A glycine in the first turn of a helix left an unusually bare patch of backbone on the target, a response regulator from Bacillota. The binding site ran from there along the helix and across to a neighbouring loop and the start of another helix. All structures and binding effects described here were computed, and none is an experimental finding.

Target sequence: MSGGVILRYPSLHILTVDDQAGVRCLLDAIVREEGHISYLASNGMEAVEMVKIIRPHLIFMDIRMPVMDGTKALEKIKELGYKFDVVIMTAFTENDVIDRAHKNGVIKCIIKPFDVEDIREVLREVAQKKYSQVSAL

Starting minibinder, 68 residues: EIIFIFIKRRSFSKFFRIIERIIKRLRREGISDDGIRRIIREILEVYLGSSDDIDEILEYLFDRVARQ

Predicted structure:
């Protein structure tokens, strides 16, 4: 495909991890609207198992979850040894949490409450990054 | 009054369209109106934060979509 670029690229596989059904429904709707494939997990343990199967390109991860918090889930997911992007969603602004997220390779932290456009922008940035090697010119 | 002013701010038309799609999808999946209200309440809390007006906004949105 030298010089002839693919103007379309495959849909990304996006996993949303949040124990609130409303958050999962909202992000599911946004992800689908952007043309991607949406997967949902309601807790950290489910997320770890799903990552083994679907190998998502991007994970939206809520840090505060009652069964397994998002930081522990992220650690287990990173132990799987494949590359993916993570965005943390949190109502929590303490610097310690944000610093630990960045040390774990999280590409962005989104603070709740958030705008729909914040999510859309992240999706577009990740998609553009993943396919920047394919010239659209 | 306050709800109308708040609803007219910025990207709320896109937000309403997303809420409309979610409600319609959940109804097609057979989820009760009470179940849908709980889900939409959670969405509003994520989008707006904690607010004394959440229940009023919820019923406004649910009623508006029900008319479509």

That glycine was target G22. From binder helix 3, E42 hydrogen-bonded to the backbone of target A21 and G22, while I39, I43, V46 and Y47 covered the nearby surface. Binder helix 2 contributed I18 and I22 for packing, and its K14, R21 and R25 formed salt bridges with target E117, E33 and D28, respectively. All edits were to the binder, and the starting design served as the first lead.

## Variant 1: I39F

The I39F variant was expected to bind far more weakly than the starting design. On helix 3, I39 had rested against target A21 and C25, and with phenylalanine there the binder could not be placed reliably. The ring was probably too bulky for such a close approach between helices.

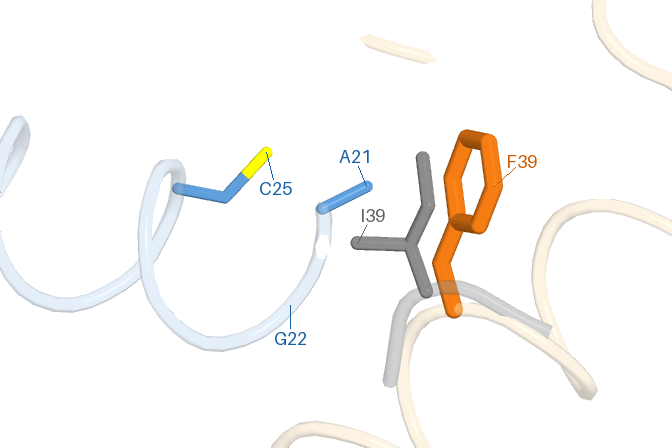
I39F beside target A21, G22 and C25, with the old side chain in gray, the new one in orange and target residues in blue. Here and below, any dashes link polar atoms that lie close in one sampled model; a bond that most other predictions lack is treated as absent in the text.

## Variant 2: I22L+Y47S

The predicted effect of I22L+Y47S on binding was unfavorable. Leucine at binder position 22 kept target C25 but lost A29. Binder Y47 had lain against target D115 and V116, whereas serine only grazed L26, P113 and F114. Both positions gave up packing, so either could have been responsible.

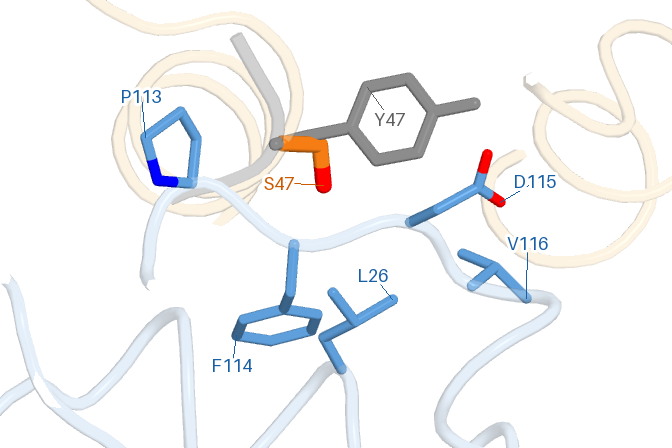
Y47S with target L26 and P113 through V116.

## Variant 3: I18W+E42T

I18W+E42T was expected to lower affinity sharply. Binder I18 had contacted target V116, and E42 had lain along target Q20 while making its backbone hydrogen bonds. The variant had no dependable binding mode. Tryptophan may have crowded the interface, or threonine may have been too short to reach the backbone.

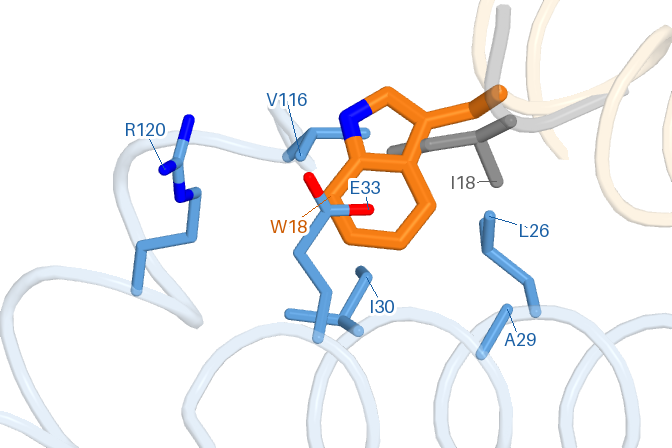
I18W among target L26, A29, I30, E33, V116 and R120.

## Variant 4: E42M+V46T

The computed effect of E42M+V46T was strongly negative, and no convincing complex emerged. Methionine has about the reach of glutamate but lacks its hydrogen-bonding oxygens. Threonine keeps the shape of binder V46 but would bring a hydroxyl up to the nonpolar target V23 and F114. Either mismatch could have mattered.

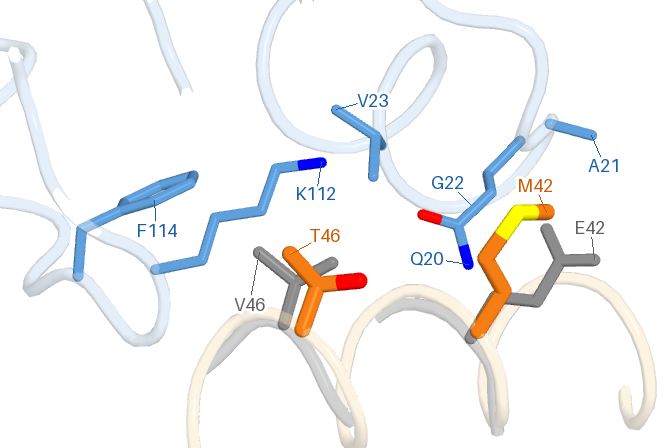
E42M+V46T laid onto the earlier design's pose, with target Q20 through V23, K112 and F114.

## Variant 5: R21K+L48F

Modelled binding of R21K+L48F roughly paralleled that of the current lead, still the starting design, and neither edit was kept. The salt bridge from binder R21 to target E33 dwindled to a glancing contact with lysine. Binder L48 had only brushed target P113, and phenylalanine found no lasting partner. Neither original contact seemed to contribute much.

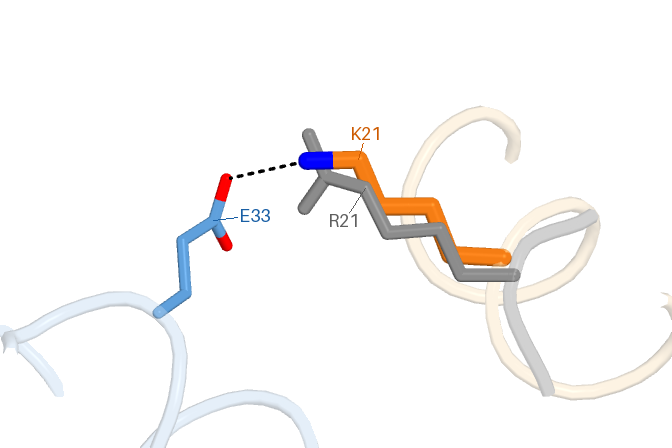
R21K beside target E33.

## Variant 6: R21N+V46A

R21N+V46A was expected to bind more tightly, and it became the current lead. Asparagine gave up the salt bridge to target E33 altogether. Alanine lost valine's contact with target V23 but kept both the packing against F114 and the backbone-to-backbone hydrogen bond with it. Binder R9 also picked up target D115. A smaller residue at 46 may have let helix 3 settle more comfortably, although neither edit was tested alone.

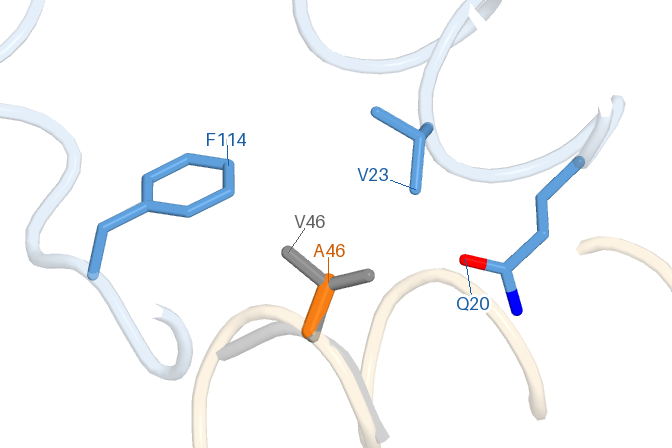
V46A with target Q20, V23 and F114.

## Variant 7: L48V

The predicted effect of L48V was essentially nil, and leucine stayed. Both side chains merely skimmed target P113, as suits a position at the margin of the interface. Elsewhere, binder R9 left target D115 and binder R17 approached the similarly charged target R120, without apparent net cost.

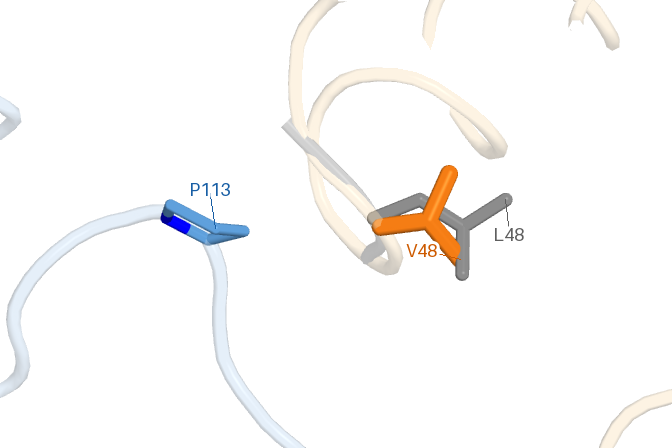
L48V beside target P113.

## Variant 8: R10A+E42F

R10A+E42F was expected to reduce affinity greatly, and the binder's position became uncertain. Alanine removed the charge with which R10, on binder helix 1, had paired with target D118. Phenylalanine at 42 could not replace the hydrogen bonds to target A21 and G22. With both polar interactions removed together, their costs could not be separated.

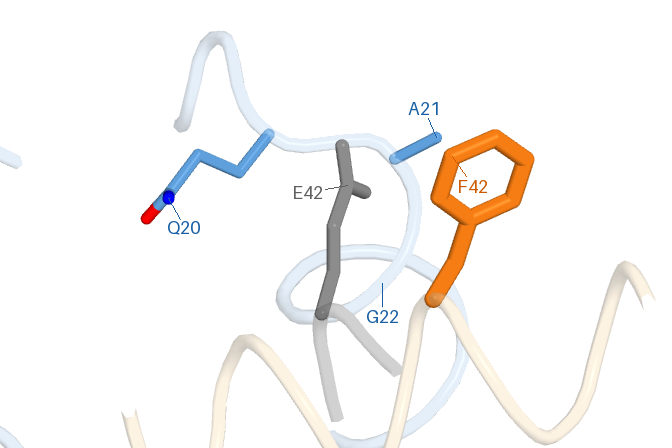
E42F with target Q20, A21 and G22.

## Variant 9: E42Q+A46W

The computed effect of E42Q+A46W was negative. Glutamine preserved the hydrogen bonds to the backbone of target A21 and G22, which its amide oxygen is suited to accept. Tryptophan spread over target V23, L26, K112, P113 and F114, but the binder shifted and the backbone hydrogen bond to F114 disappeared. The broader packing apparently did not make up for that loss, for the missing charge at 42, or for both.

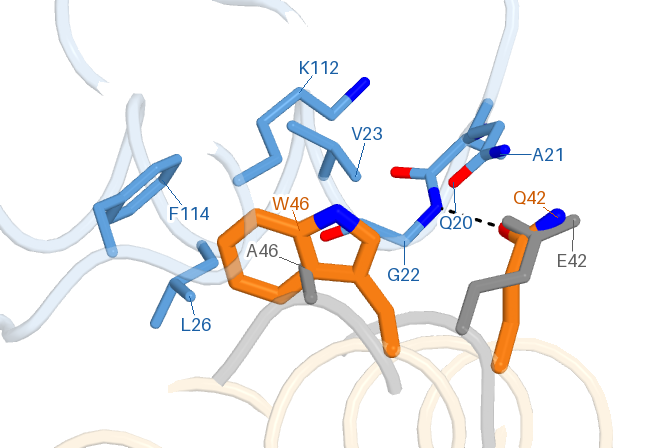
E42Q+A46W with target Q20 through V23, L26, K112 and F114.

## Variant 10: E42H

In predicted binding, E42H fell far short of the current lead. This edit alone was enough to leave the binder without a well-defined placement. The first turn of a helix exposes backbone NH groups and favors a nearby negative charge, so glutamate was probably capping the target helix at A21 and G22. Histidine, mostly neutral and differently shaped, would do that poorly.

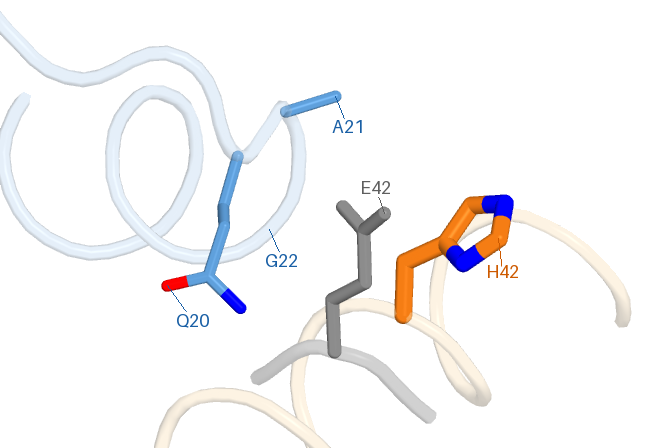
E42H beside target Q20, A21 and G22.

## Variant 11: I18V

The I18V variant was expected to bind far more weakly than the current lead. From helix 2, I18 had made light contact with target L26, A29, I30, E33 and V116. Valine no longer reached I30 or V116 and grazed R120 instead, while binder R9 lost target D115. The extra carbon of isoleucine may have helped fill a nonpolar hollow, though such faint contacts hardly explain so large a drop.

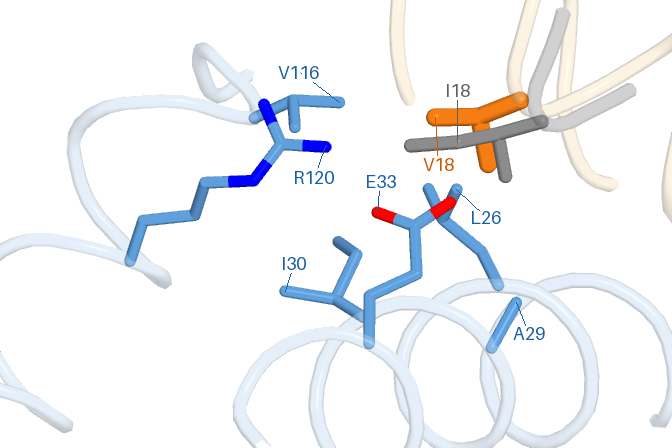
I18V among target L26, A29, I30, E33, V116 and R120.

## Variant 12: A46G

The prediction for A46G was strongly unfavorable, with no trustworthy arrangement of the two chains. Glycine could in principle still make the backbone hydrogen bond to target F114, but it lacks the methyl group that had leaned on that residue. It also tends to destabilize helices, so helix 3 may have lost both packing and rigidity.

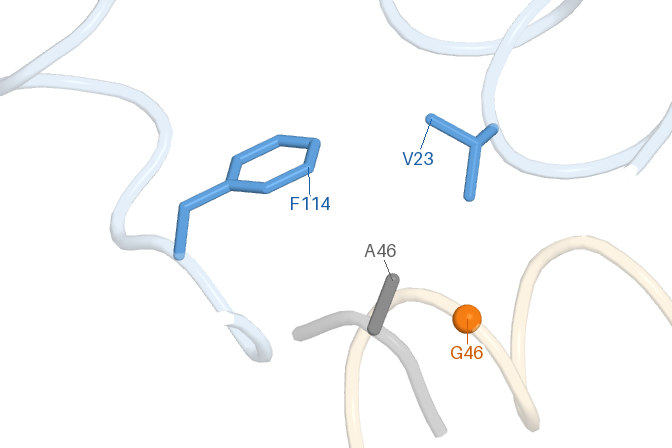
A46G with target V23 and F114.

## Variant 13: I18V+E42G

I18V+E42G was expected to lower affinity severely, and the complex could not be modelled with confidence. Valine at binder position 18 had already been costly alone. Glycine at 42 also removed the entire side chain that had engaged target Q20, A21 and G22, which plausibly explains why this variant lost its placement as well.

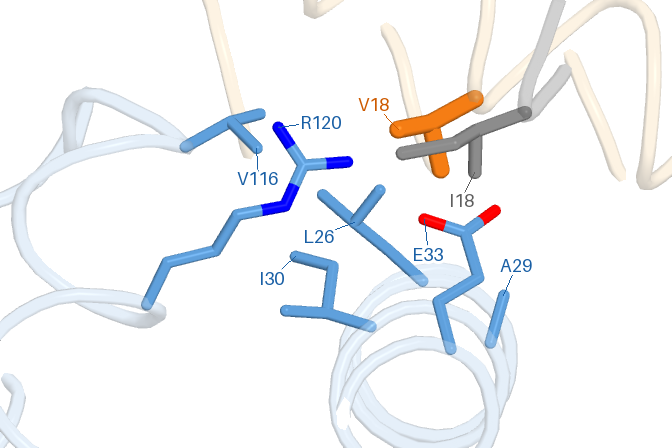
I18V with target L26, A29, I30, E33, V116 and R120.

## Variant 14: S11M

The modelled effect of S11M on binding was negative. S11, in the loop before binder helix 2, had lightly touched target E117, and methionine made no persistent contact. Binder F15 gained target L26 and binder Y47 gained target F114, while binder R9 lost target D115. These scattered changes offered no clear explanation.

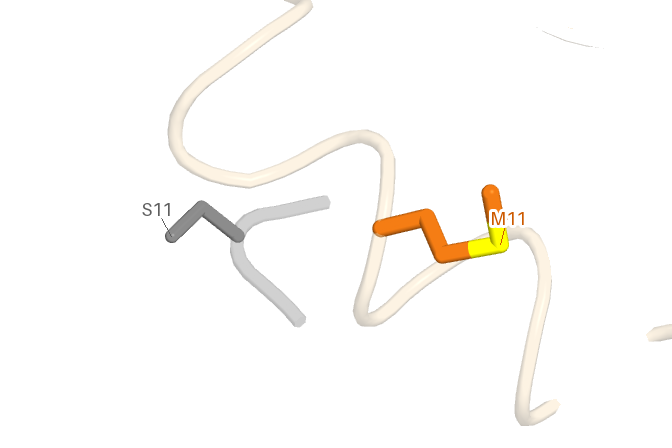
S11M with the old binder laid onto the new pose and no target residue close enough to be drawn.

## Variant 15: I43A

I43A outperformed the current lead in predicted binding and was carried forward with R21N+V46A. On helix 3, isoleucine had contacted target G22 and L26, and alanine kept only G22. However, binder F15 now packed against target L26 and binder I18 against target V116, although binder R9 lost target D115. Removing bulk opposite the glycine probably let helix 2 seat better on the nonpolar surface.

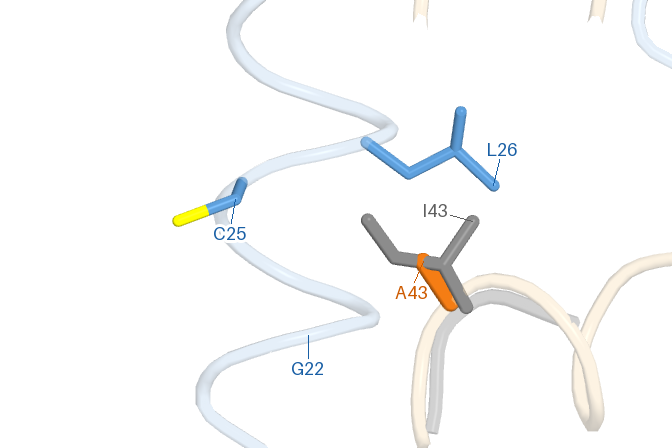
I43A with target G22, C25 and L26.

## Variant 16: F15Y+E42R

F15Y+E42R was expected to bind much more weakly than the current lead, and no reliable docking was found. Tyrosine added a hydroxyl where binder F15 had met the nonpolar target L26 and V116. Arginine brought a positive charge to the start of the target helix, where a negative one is preferred. The earlier results at 42 made arginine the likelier cause, but tyrosine was not tested separately.

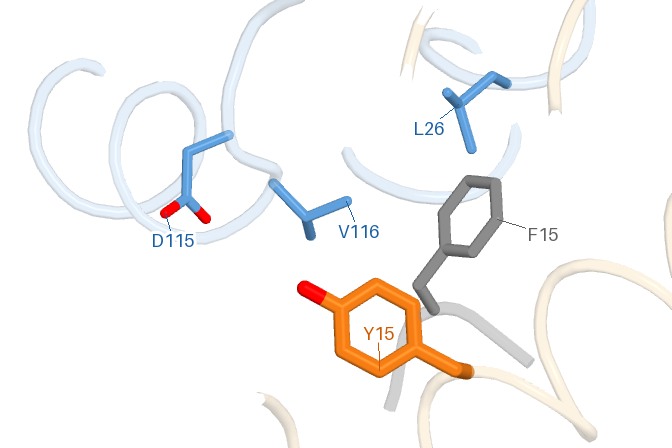
F15Y with target L26, D115 and V116.

## Variant 17: R25D

The computed effect of R25D was about neutral, and arginine was retained. On helix 2, R25 had formed a salt bridge with target D28 while sitting near the positive target R32. Aspartate engaged neither consistently. Losing an attraction and a repulsion together may have left the balance unchanged.

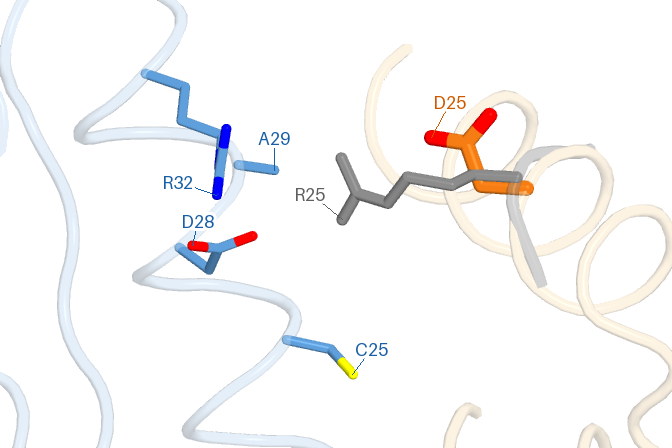
R25D with target C25, D28, A29 and R32.

## Variant 18: I22V+Y47L

I22V+Y47L was expected to raise affinity, and the variant became the current lead. Valine kept target C25 and let go of A29, while leucine exchanged tyrosine's contacts with target D115 and V116 for L26 and F114. Binder I18 gained target I30, although binder F15 lost its packing and binder R10 its salt bridge to target D118.

I22L+Y47S had also lost target A29, but its serine scarcely reached L26 and F114. That comparison suggests that leucine helped by bridging these two hydrophobic target residues, though a contribution from I22V cannot be excluded.

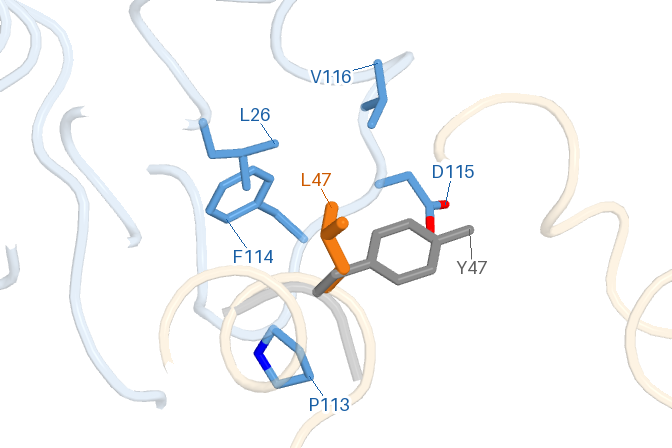
Y47L with target L26 and P113 through V116.

## The final design

The best design overall carried R21N+I22V+I43A+V46A+Y47L. It was predicted to bind far better than the starting design, and its interface was modelled with confidence.

Final sequence: EIIFIFIKRRSFSKFFRIIENVIKRLRREGISDDGIRRIIREALEALLGSSDDIDEILEYLFDRVARQ

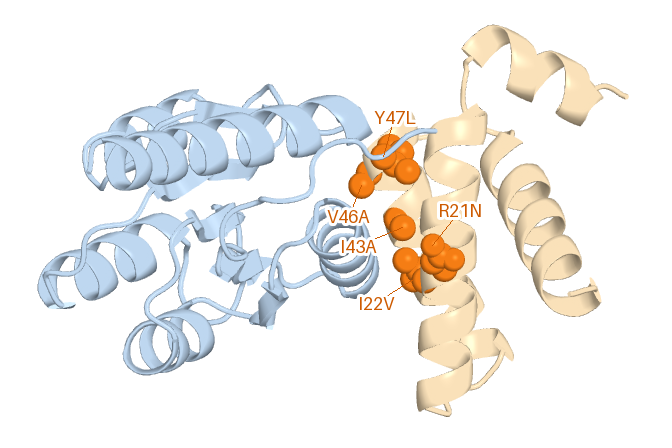
The whole final complex, with the target in pale blue, the binder in pale orange and side chains that differ from the start as orange spheres.

## What this target wants

The predictions most consistently favored glutamate at binder position 42, hydrogen-bonded to the backbone of target A21 and G22. Of the replacements tried, mostly alongside other edits, only glutamine kept those bonds. Further along helix 3, the favored designs had small residues at the closest approach: alanine at 43, against target G22 and L26 in the final complex, and alanine at 46, preserving the backbone hydrogen bond to target F114.

Around these, the predictions favored medium-sized aliphatic side chains. Binder I39 met target A21 and C25, binder L47 met target L26 and F114, binder I18 met target I30 and V116, and binder V22 met target C25. The salt bridges from binder positions 21 and 25 appeared dispensable, and position 48 was tolerant.

The single edits argued against phenylalanine at 39, histidine at 42, glycine at 46, valine at 18 and methionine at 11. The paired edits cautioned, less directly, against tryptophan at 18 or 46 and against small polar residues at 46 or 47, where the binder faced the target's hydrophobic patch.